# Editing a minibinder against a THIF-type NAD/FAD binding fold protein

The target is a THIF-type NAD/FAD binding fold domain-containing protein from Petrosaviidae.

Target sequence: MGGGGGAEEELTAQETALYDRQIRVWGVDAQKRLSKAHVLVCGMNGTTTEFCKNIVLAGVGSLSLMDDHLVTEDDLNANFLIPHDESIYGGRSRAEVCCESLKDFNPMVRVAVEKGEPSLVFFIGLGVRIRST

Starting binder: SSESFEDFKIILMAALDNSYEADLLEELEEIFEEGIESPEPVYEKLEELADRLPEKQAKILREFMREFFEEQ

Modelled complex:
Amino acid sequence: MGGGGGAEEELTAQETALYDRQIRVWGVDAQKRLSKAHVLVCGMNGTTTEFCKNIVLAGVGSLSLMDDHLVTEDDLNANFLIPHDESIYGGRSRAEVCCESLKDFNPMVRVAVEKGEPSLVFFIGLGVRIRST
Amino acid sequence: SSESFEDFKIILMAALDNSYEADLLEELEEIFEEGIESPEPVYEKLEELADRLPEKQAKILREFMREFFEEQ
């Protein structure tokens, strides 16, 4: 496979094409920085789901979701990432259902469920923590 | 650190760009550029911006401000 040249991370041709419009706005260096970011979101509500959608569409490096509350009918009106289909959401946490929906928005972004304690944590590296209220 | 500031800037710009054009991104860029030396004006300008944004974007911005300015 070969790693040629330097150890620098570069956007692939696919990434450059996919994010062309926003790269024209904030530049390739900003896009590369975003692609290295690791974000943890704790709590899936209307505000955090919109946040998650936007950064996934923009090409954040990875997104972890922490919310072990089981989906309720009240969540269906508040959280657009949850399909109105009980066969999909029944018996599952908000993070699990939202994670599947987010993967469909941009398959290039790593989205995963974090099953740690809600009060725990916090991601390190280039990440930003977002906490639900 | 100053690198954390740049990370928060780009993540915020990404989080708010879903429904709006480059004008919002340009305003954010100006706010952060003016605040490189002093963070207090950045907070005040972001609050003023949040008061002018549609409800969804204002909520995102306020949540981000809470996280950014409380993690010192």
């Amino acid at each position: 496979m070969g790693g040629g040249g330097g150890a620098e991370e570069e956007l692939t041709a696919q990434e450059t094409a996919l994010y062309d419009r926003q790269i024209r706005v904030w530049g390739v260096d900003a896009q590369k920085r975003l692609s290295k970011a690791h974000v943890l979101v704790c709590g899936m509500n209307g505000t955090t789901t919109e946040f998650c959608k936007n950064i996934v569409l923009a090409g954040v490096g990875s997104l972890s979701l922490m919310d072990d509350h089981l989906v309720t009918e009240d969540d269906l009106n508040a959280n657009f990432l949850i399909p109105h289909d009980e066969s999909i959401y029944g018996g599952r946490s908000r993070a699990e259902v939202c994670c599947e929906s987010l993967k469909d928005f941009n398959p290039m972004v790593r989205v995963a469920v974090e099953k740690g304690e809600p009060s725990l944590v916090f991601f390190i590296g280039l990440g930003v923590r977002i906490r639900s209220t | 650190s100053s690198e954390s500031f740049e990370d928060f800037k780009i993540i915020l710009m990404a989080a708010l760009d879903n429904s709006y054009e480059a004008d919002l991104l340009e305003e954010l860029e100006e706010i952060f550029e003016e605040g490189i030396e002093s963070p207090e004006p950045v907070y005040e300008k972001l609050e003023e911006l949040a008061d002018r944004l549609p409800e969804k974007q204002a909520k995102i911005l306020r949540e981000f401000m809470r996280e950014f300015f409380e993690e010192q």

All structures and outcomes here are computed by a structural model, so treat them as plausible predictions that no experiment has checked.

## 1. E63M

Binder E63, on helix 4, only grazes target I130, R131, S132 and T133. Changing it to methionine is predicted to boost binding, and this candidate becomes the incumbent.

M63 settles against target T47, T48, F51 and I130, while binder Y20 gains contacts with target Q22 and V25. A flexible, nonpolar side chain probably suits this largely hydrophobic patch better than a carboxylate, which is costly to strip of water.

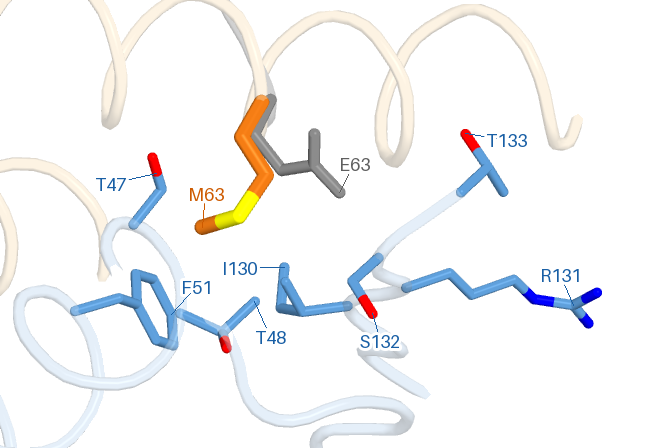
E63M beside target T47, T48, F51 and I130, with the old side chain in gray, the new one in orange and target residues in blue. Here and below, any dashes link polar atoms that lie close in one sampled model; some don't hold up in repeat predictions, and the text doesn't count them.

## 2. D7N

On helix 1, binder D7 forms a salt bridge with target R33. With asparagine here, predicted binding is essentially unchanged, so the incumbent stays.

N7 hydrogen-bonds to target R33 and rests against both it and L126, while binder Y20 loses touch with target V25. A neutral polar partner for the arginine seems to serve about as well as a charged one.

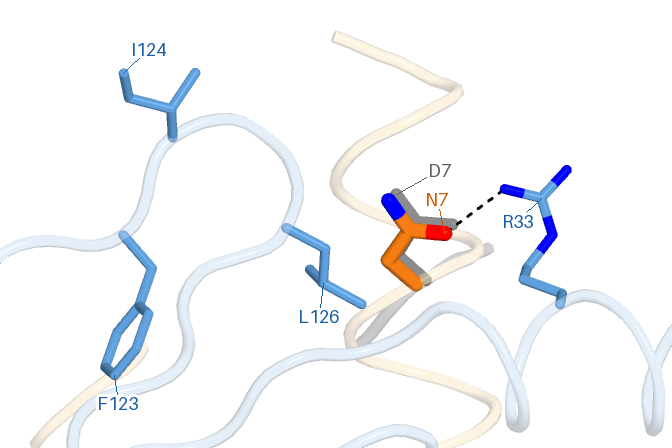
D7N with target R33, F123, I124 and L126.

## 3. A14L, M63T and E67D

Binder A14, on helix 1, touches target L34. On helix 4, M63 covers the patch around target F51, and E67 lies against target R129 and I130 while bonding to the backbone of R131. Together, the three edits are predicted to diminish binding sharply, and none is kept.

The candidate has no reliably modelled position on the target, so there are no new contacts to read. Leucine may crowd the space around position 14, and threonine may lack methionine's reach, but the effects cannot be separated.

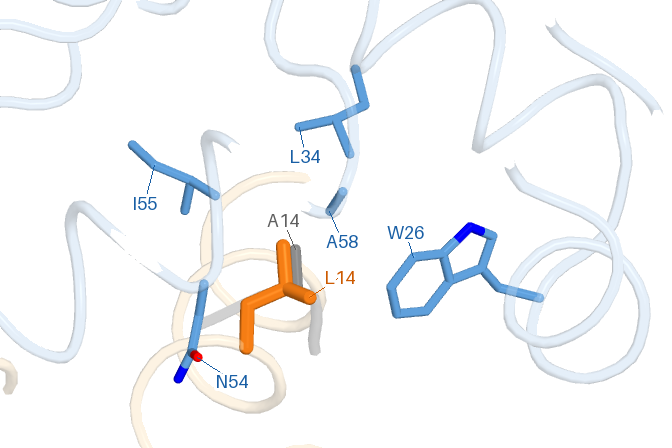
A14L among target W26, L34, N54, I55 and A58.

## 4. A15M, L16R and N18Q

Near the end of helix 1, binder A15 sits against target F51 and hydrogen-bonds through its backbone to target N54. Binder L16 and the loop residue N18 just brush that asparagine. This trio is predicted to diminish binding greatly, and the incumbent stands.

No dependable bound arrangement emerges. Because the binder's backbone runs so close to the target at position 15, methionine may simply not fit, although the other edits could contribute.

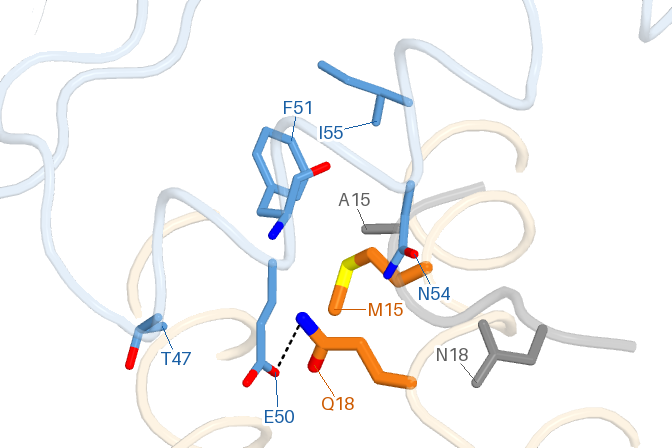
A15M and N18Q near target T47, E50, F51, N54 and I55.

## 5. A15R

This candidate changes only binder A15, the alanine facing target F51 and N54. Arginine is predicted to diminish binding severely and is dropped.

Again the binder cannot be placed with confidence, and this time one edit accounts for it. Target E50 is nearby as a possible charge partner, but the likely problem is a lack of room for a long, charged side chain.

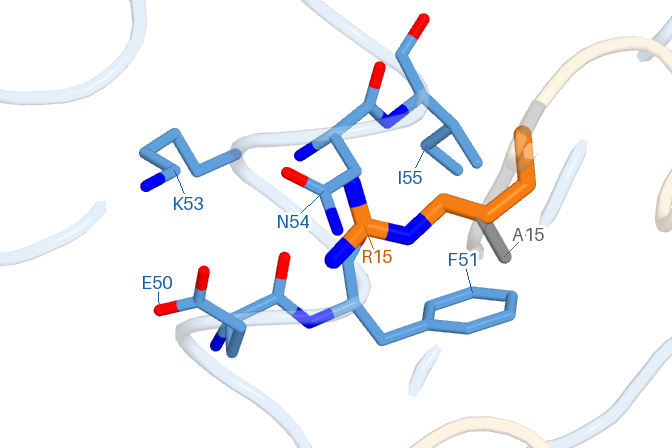
A15R laid onto the incumbent's pose, with target E50, F51, K53, N54 and I55.

## 6. A14R

One position earlier, arginine replaces binder A14, which contacts target L34. The incumbent remains, as this edit is also predicted to diminish binding by a wide margin.

R14 reaches target W26, L34 and A58, but binder Y20 parts from target W26, and binder L25 from target V25. Wedging a bulky charge among nonpolar residues probably costs far more than the added contact returns.

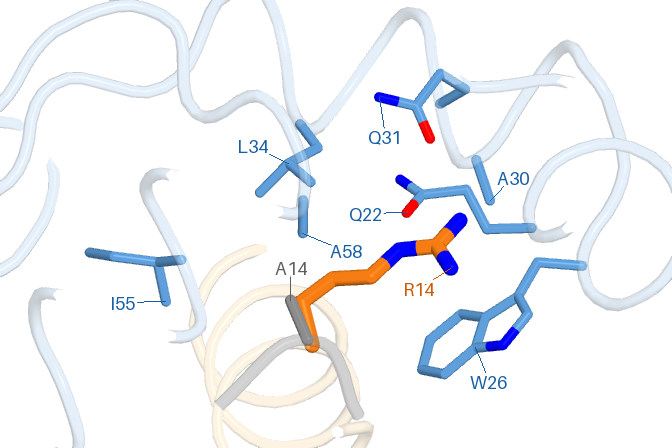
A14R surrounded by target residues including W26, L34, I55 and A58.

## 7. A14V, A15G and F64Y

Binder A14 and A15 rest on target L34 and F51 respectively, and F64, on helix 4, makes glancing contact with the same F51. Predicted binding is much diminished by the combination, which is discarded.

V14 meets target W26, L34, I55 and A58. G15 retains the backbone bond to target N54 but loses the F51 contact, and Y64 finds no lasting partner. Valine may be too bulky, and both it and glycine favor helices less than alanine does, though no single cause is isolated.

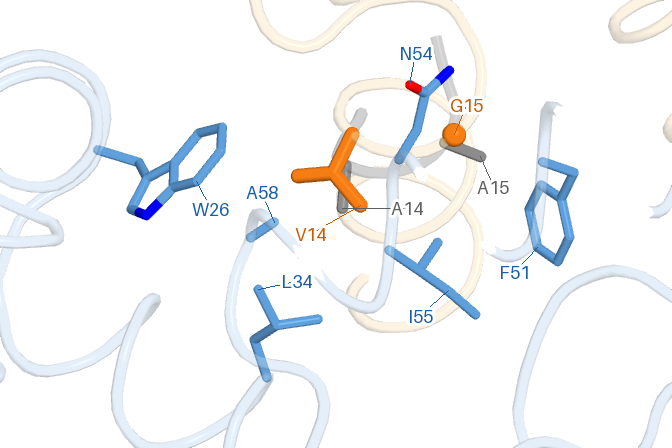
A14V and A15G with target W26, L34, F51, N54, I55 and A58.

## 8. I60Q

Binder I60, on helix 4, lies across target E50 and F51. Putting glutamine there is predicted to diminish binding, so isoleucine stays.

Q60 keeps only the E50 contact. Binder F8 and I10 also lose their contacts with target V128 and R33 respectively. A polar amide is presumably a poorer neighbor for the F51 ring than a hydrocarbon side chain.

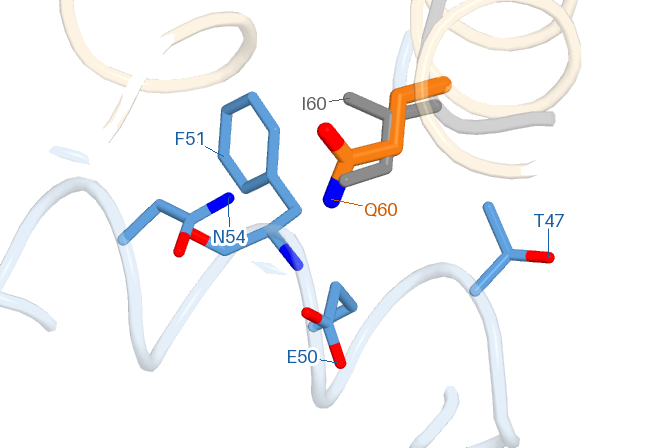
I60Q facing target T47, E50, F51 and N54.

## 9. M13L, K56M and E67S

Binder M13, on helix 1, leans on target W26. On helix 4, K56 forms a salt bridge with target E50, and E67 contacts target R129, I130 and the R131 backbone. These edits are predicted to boost binding, and all three pass into the new incumbent.

L13 still touches target W26, and M56 stays against E50 without the charge pair. S67 keeps the I130 contact and the backbone hydrogen bond, while binder F64 now reaches target V128 and I130. The smaller serine may let helix 4 sit closer to that strand, but the gain belongs to the set.

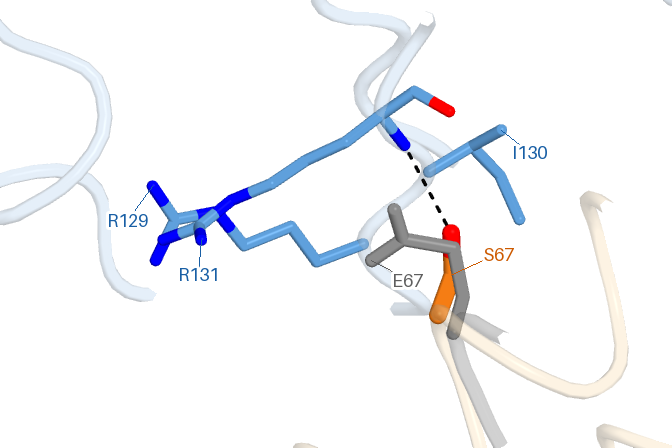
E67S next to target R129, I130 and R131.

## 10. I10A, N18A and Y43E

Binder I10, on helix 1, contacts target W26, A30, R33 and L34. Neither N18 in the binder's loop nor Y43 on its helix 3 touches the target consistently. The candidate is predicted to boost binding and takes over as incumbent with all three edits.

A10 touches only target R33, and A18 and E43 make no stable contact. Elsewhere, binder E3 and S19 gain backbone hydrogen bonds to target R33 and R21. Target I130 gains binder I11 as a neighbor but loses M63 and S67, and S67 gives up its bond to target R131. Trimming position 10 may let helix 1 reseat, though the other edits could act through the binder's own fold.

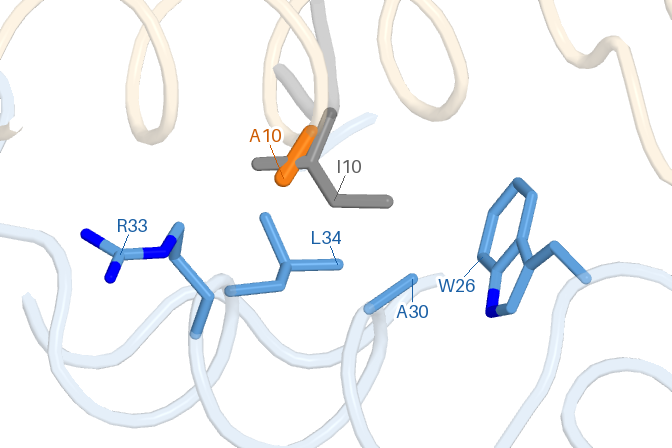
I10A with target W26, A30, R33 and L34.

## 11. I60M

Methionine now replaces binder I60, which still rests on target E50 and F51. Predicted binding holds about level, and the edit is not adopted.

M60 retains both partners, while binder I11 picks up target F51 and binder L25 picks up target V25. Set beside the glutamine result, this suggests that nonpolar character matters more here than exact shape.

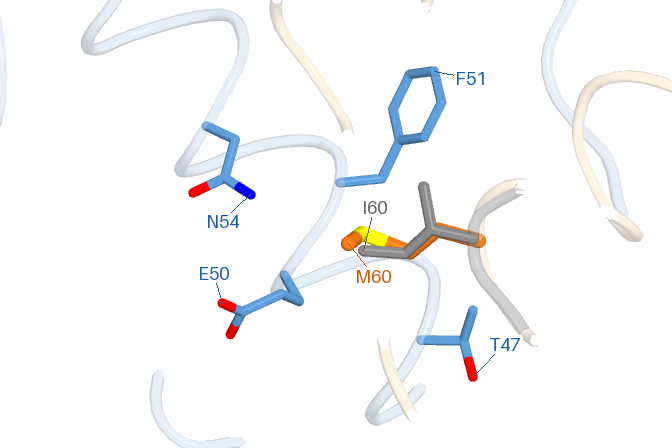
I60M alongside target T47, E50, F51 and N54.

## 12. D7N, L25M and I60V

Binder D7 pairs with target R33 and touches I130, L25 on helix 2 skims target V25, and I60 covers target E50 and F51. The three edits make no appreciable difference to predicted binding, leaving the incumbent in place.

N7 hydrogen-bonds to target R33, M25 lies against target V25 and W26, and V60 keeps both of isoleucine's contacts. Each replacement appears to preserve the chemistry its site needs, although small opposing effects could be cancelling.

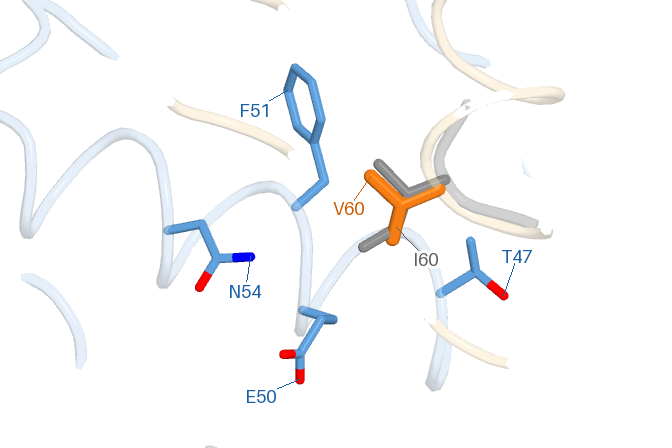
I60V opposite target T47, E50, F51 and N54.

## 13. L25H, K59Q and S67R

Binder L25 lightly touches target V25. On helix 4, K59 grazes target T47, and S67 now hydrogen-bonds to the backbone of target V128. This set is predicted to diminish binding heavily and is not carried forward.

H25 contacts target V25 and W26, and Q59 bonds to target T47. R67 lies against target F123 without the backbone bond, and binder M63 loses target V128. A bulky arginine beside the strand or a polar histidine on a hydrophobic patch could each be responsible.

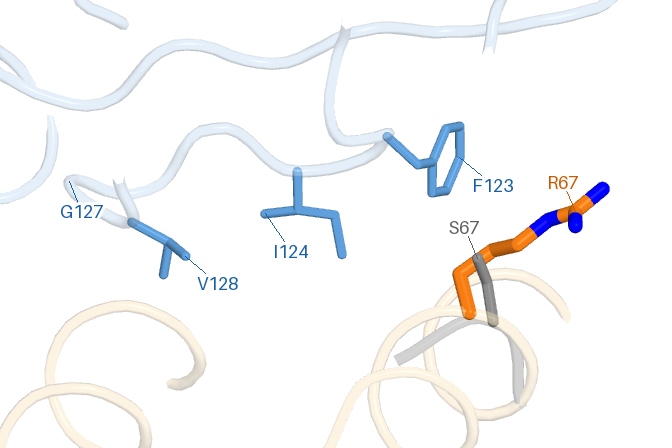
S67R near target F123, I124, G127 and V128.

## 14. A15G, S19G and A22P

Binder A15 touches target F51 and bonds to N54. In the loop, binder S19 hydrogen-bonds to target R21 through both backbone and side chain, and nestles against Q22, V25 and W26. Binder A22, on helix 2, has no regular partner. Predicted binding is diminished by these edits, so the incumbent holds.

G15 keeps its backbone bond but loses target F51, G19 retains only faint contacts, and P22 hardly reaches target V25. Binder Y20 also loses its bond to target R21. The glycines probably remove useful contacts and loosen this region, while proline's share is unclear.

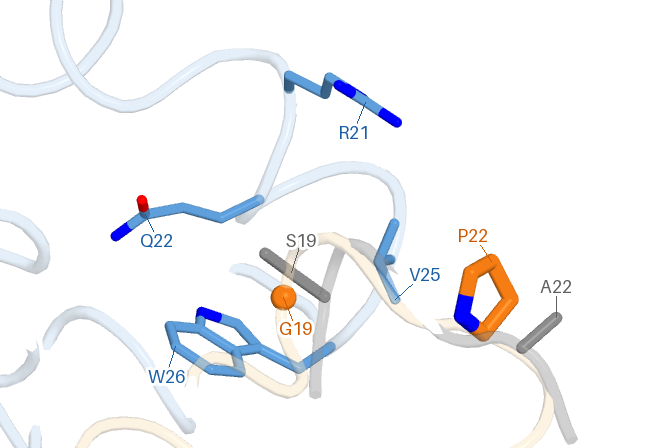
S19G and A22P with target R21, Q22, V25 and W26.

## 15. E6Q

Binder E6, on helix 1, lies along target R33. Glutamine is predicted neither to boost nor to diminish binding noticeably, and E6 is retained.

Q6 makes the same contact, which suggests that the charge is dispensable here. Some contacts elsewhere lapse, including binder I11 with target I130, at no evident cost.

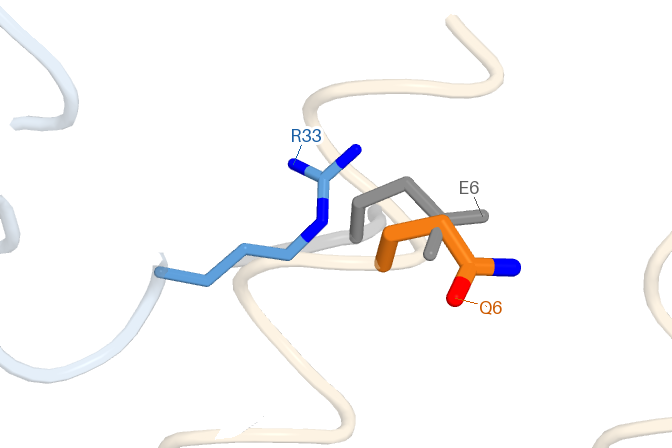
E6Q beside target R33.

## 16. M56K, K59S and F64T

Along helix 4, binder M56 touches target E50, K59 brushes target T47, and F64 spans target F51, V128 and I130. Binding is predicted to stay much the same with all three edited, so the incumbent continues.

K56 restores the salt bridge to target E50, S59 rests on T47, and T64 keeps only F51. That target ring loses binder I60 but gains binder I11. The new contacts may offset the lost ones, and an aromatic residue at 64 is apparently not essential in this combination.

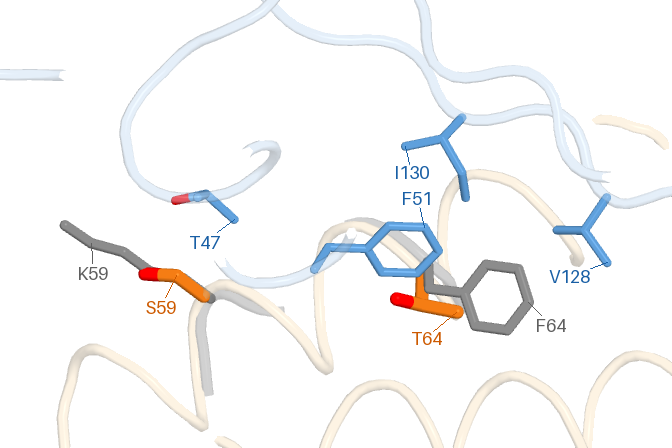
F64T and K59S with target T47, F51, V128 and I130.

## 17. L25G, M56K and I60V

Binder L25 sits at the edge of target V25, M56 contacts target E50, and I60 contacts both E50 and F51. The candidate is predicted to diminish binding substantially and is set aside.

G25 has no persistent contact, K56 touches target E50 without a salt bridge, and V60 keeps both partners. Since M56K and I60V each appear in a neutral candidate, L25G is the leading suspect, though it is not isolated. So faint a lost contact hardly explains the drop; glycine may instead destabilize helix 2 or the binder's core.

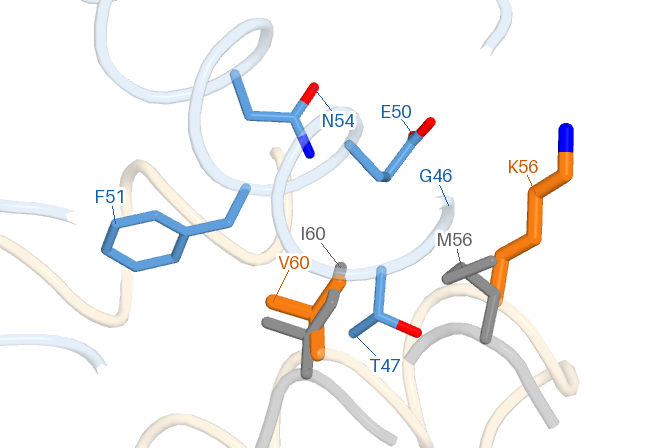
I60V and M56K near target G46, T47, E50, F51 and N54.

## The resulting design

The best design is candidate 10, which carries I10A, M13L, N18A, Y43E, K56M, E63M and E67S. Together these are predicted to boost binding greatly over the starting binder, and the interface is modelled with confidence.

Final binder: SSESFEDFKAILLAALDASYEADLLEELEEIFEEGIESPEPVEEKLEELADRLPEMQAKILRMFMRSFFEEQ

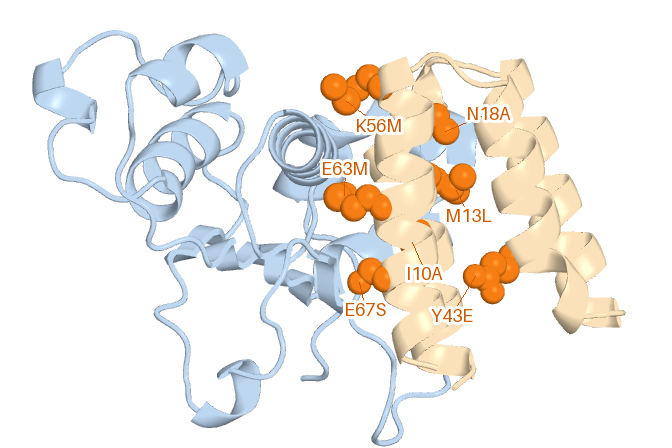
The whole final complex, with the target in pale blue, the binder in pale orange and side chains that differ from the start as orange spheres.

## What this target wants from a binder

On helix 1, the predictions favor small residues where the binder comes closest: A14 against target L34 and I55, and A15 against target F51 with a backbone bond to N54. Alanine also suits position 10, though it is only tested alongside other edits. Larger nonpolar residues sit between these, with I11 on target A37, V39 and I130, and L13 on target W26. Binder E3, E6 and D7 surround target R33, and an amide does about as well at either 6 or 7.

On helix 4, the predictions favor nonpolar cover for target F51 and its surroundings. Methionine at 63 is the only gain traced to a single edit. Position 60 accepts isoleucine, methionine and apparently valine, while 56 and 64 seem more forgiving. The preferred design also uses two serines for hydrogen bonds, S67 to the target V128 backbone and the loop's S19 to target R21.

The clearest things to avoid are arginine at binder 14 or 15 and glutamine at 60, each predicted to diminish binding on its own. Combined edits argue less firmly against other enlargements at 14 or 15, glycine at 15, 19 or 25, histidine at 25 and arginine at 67.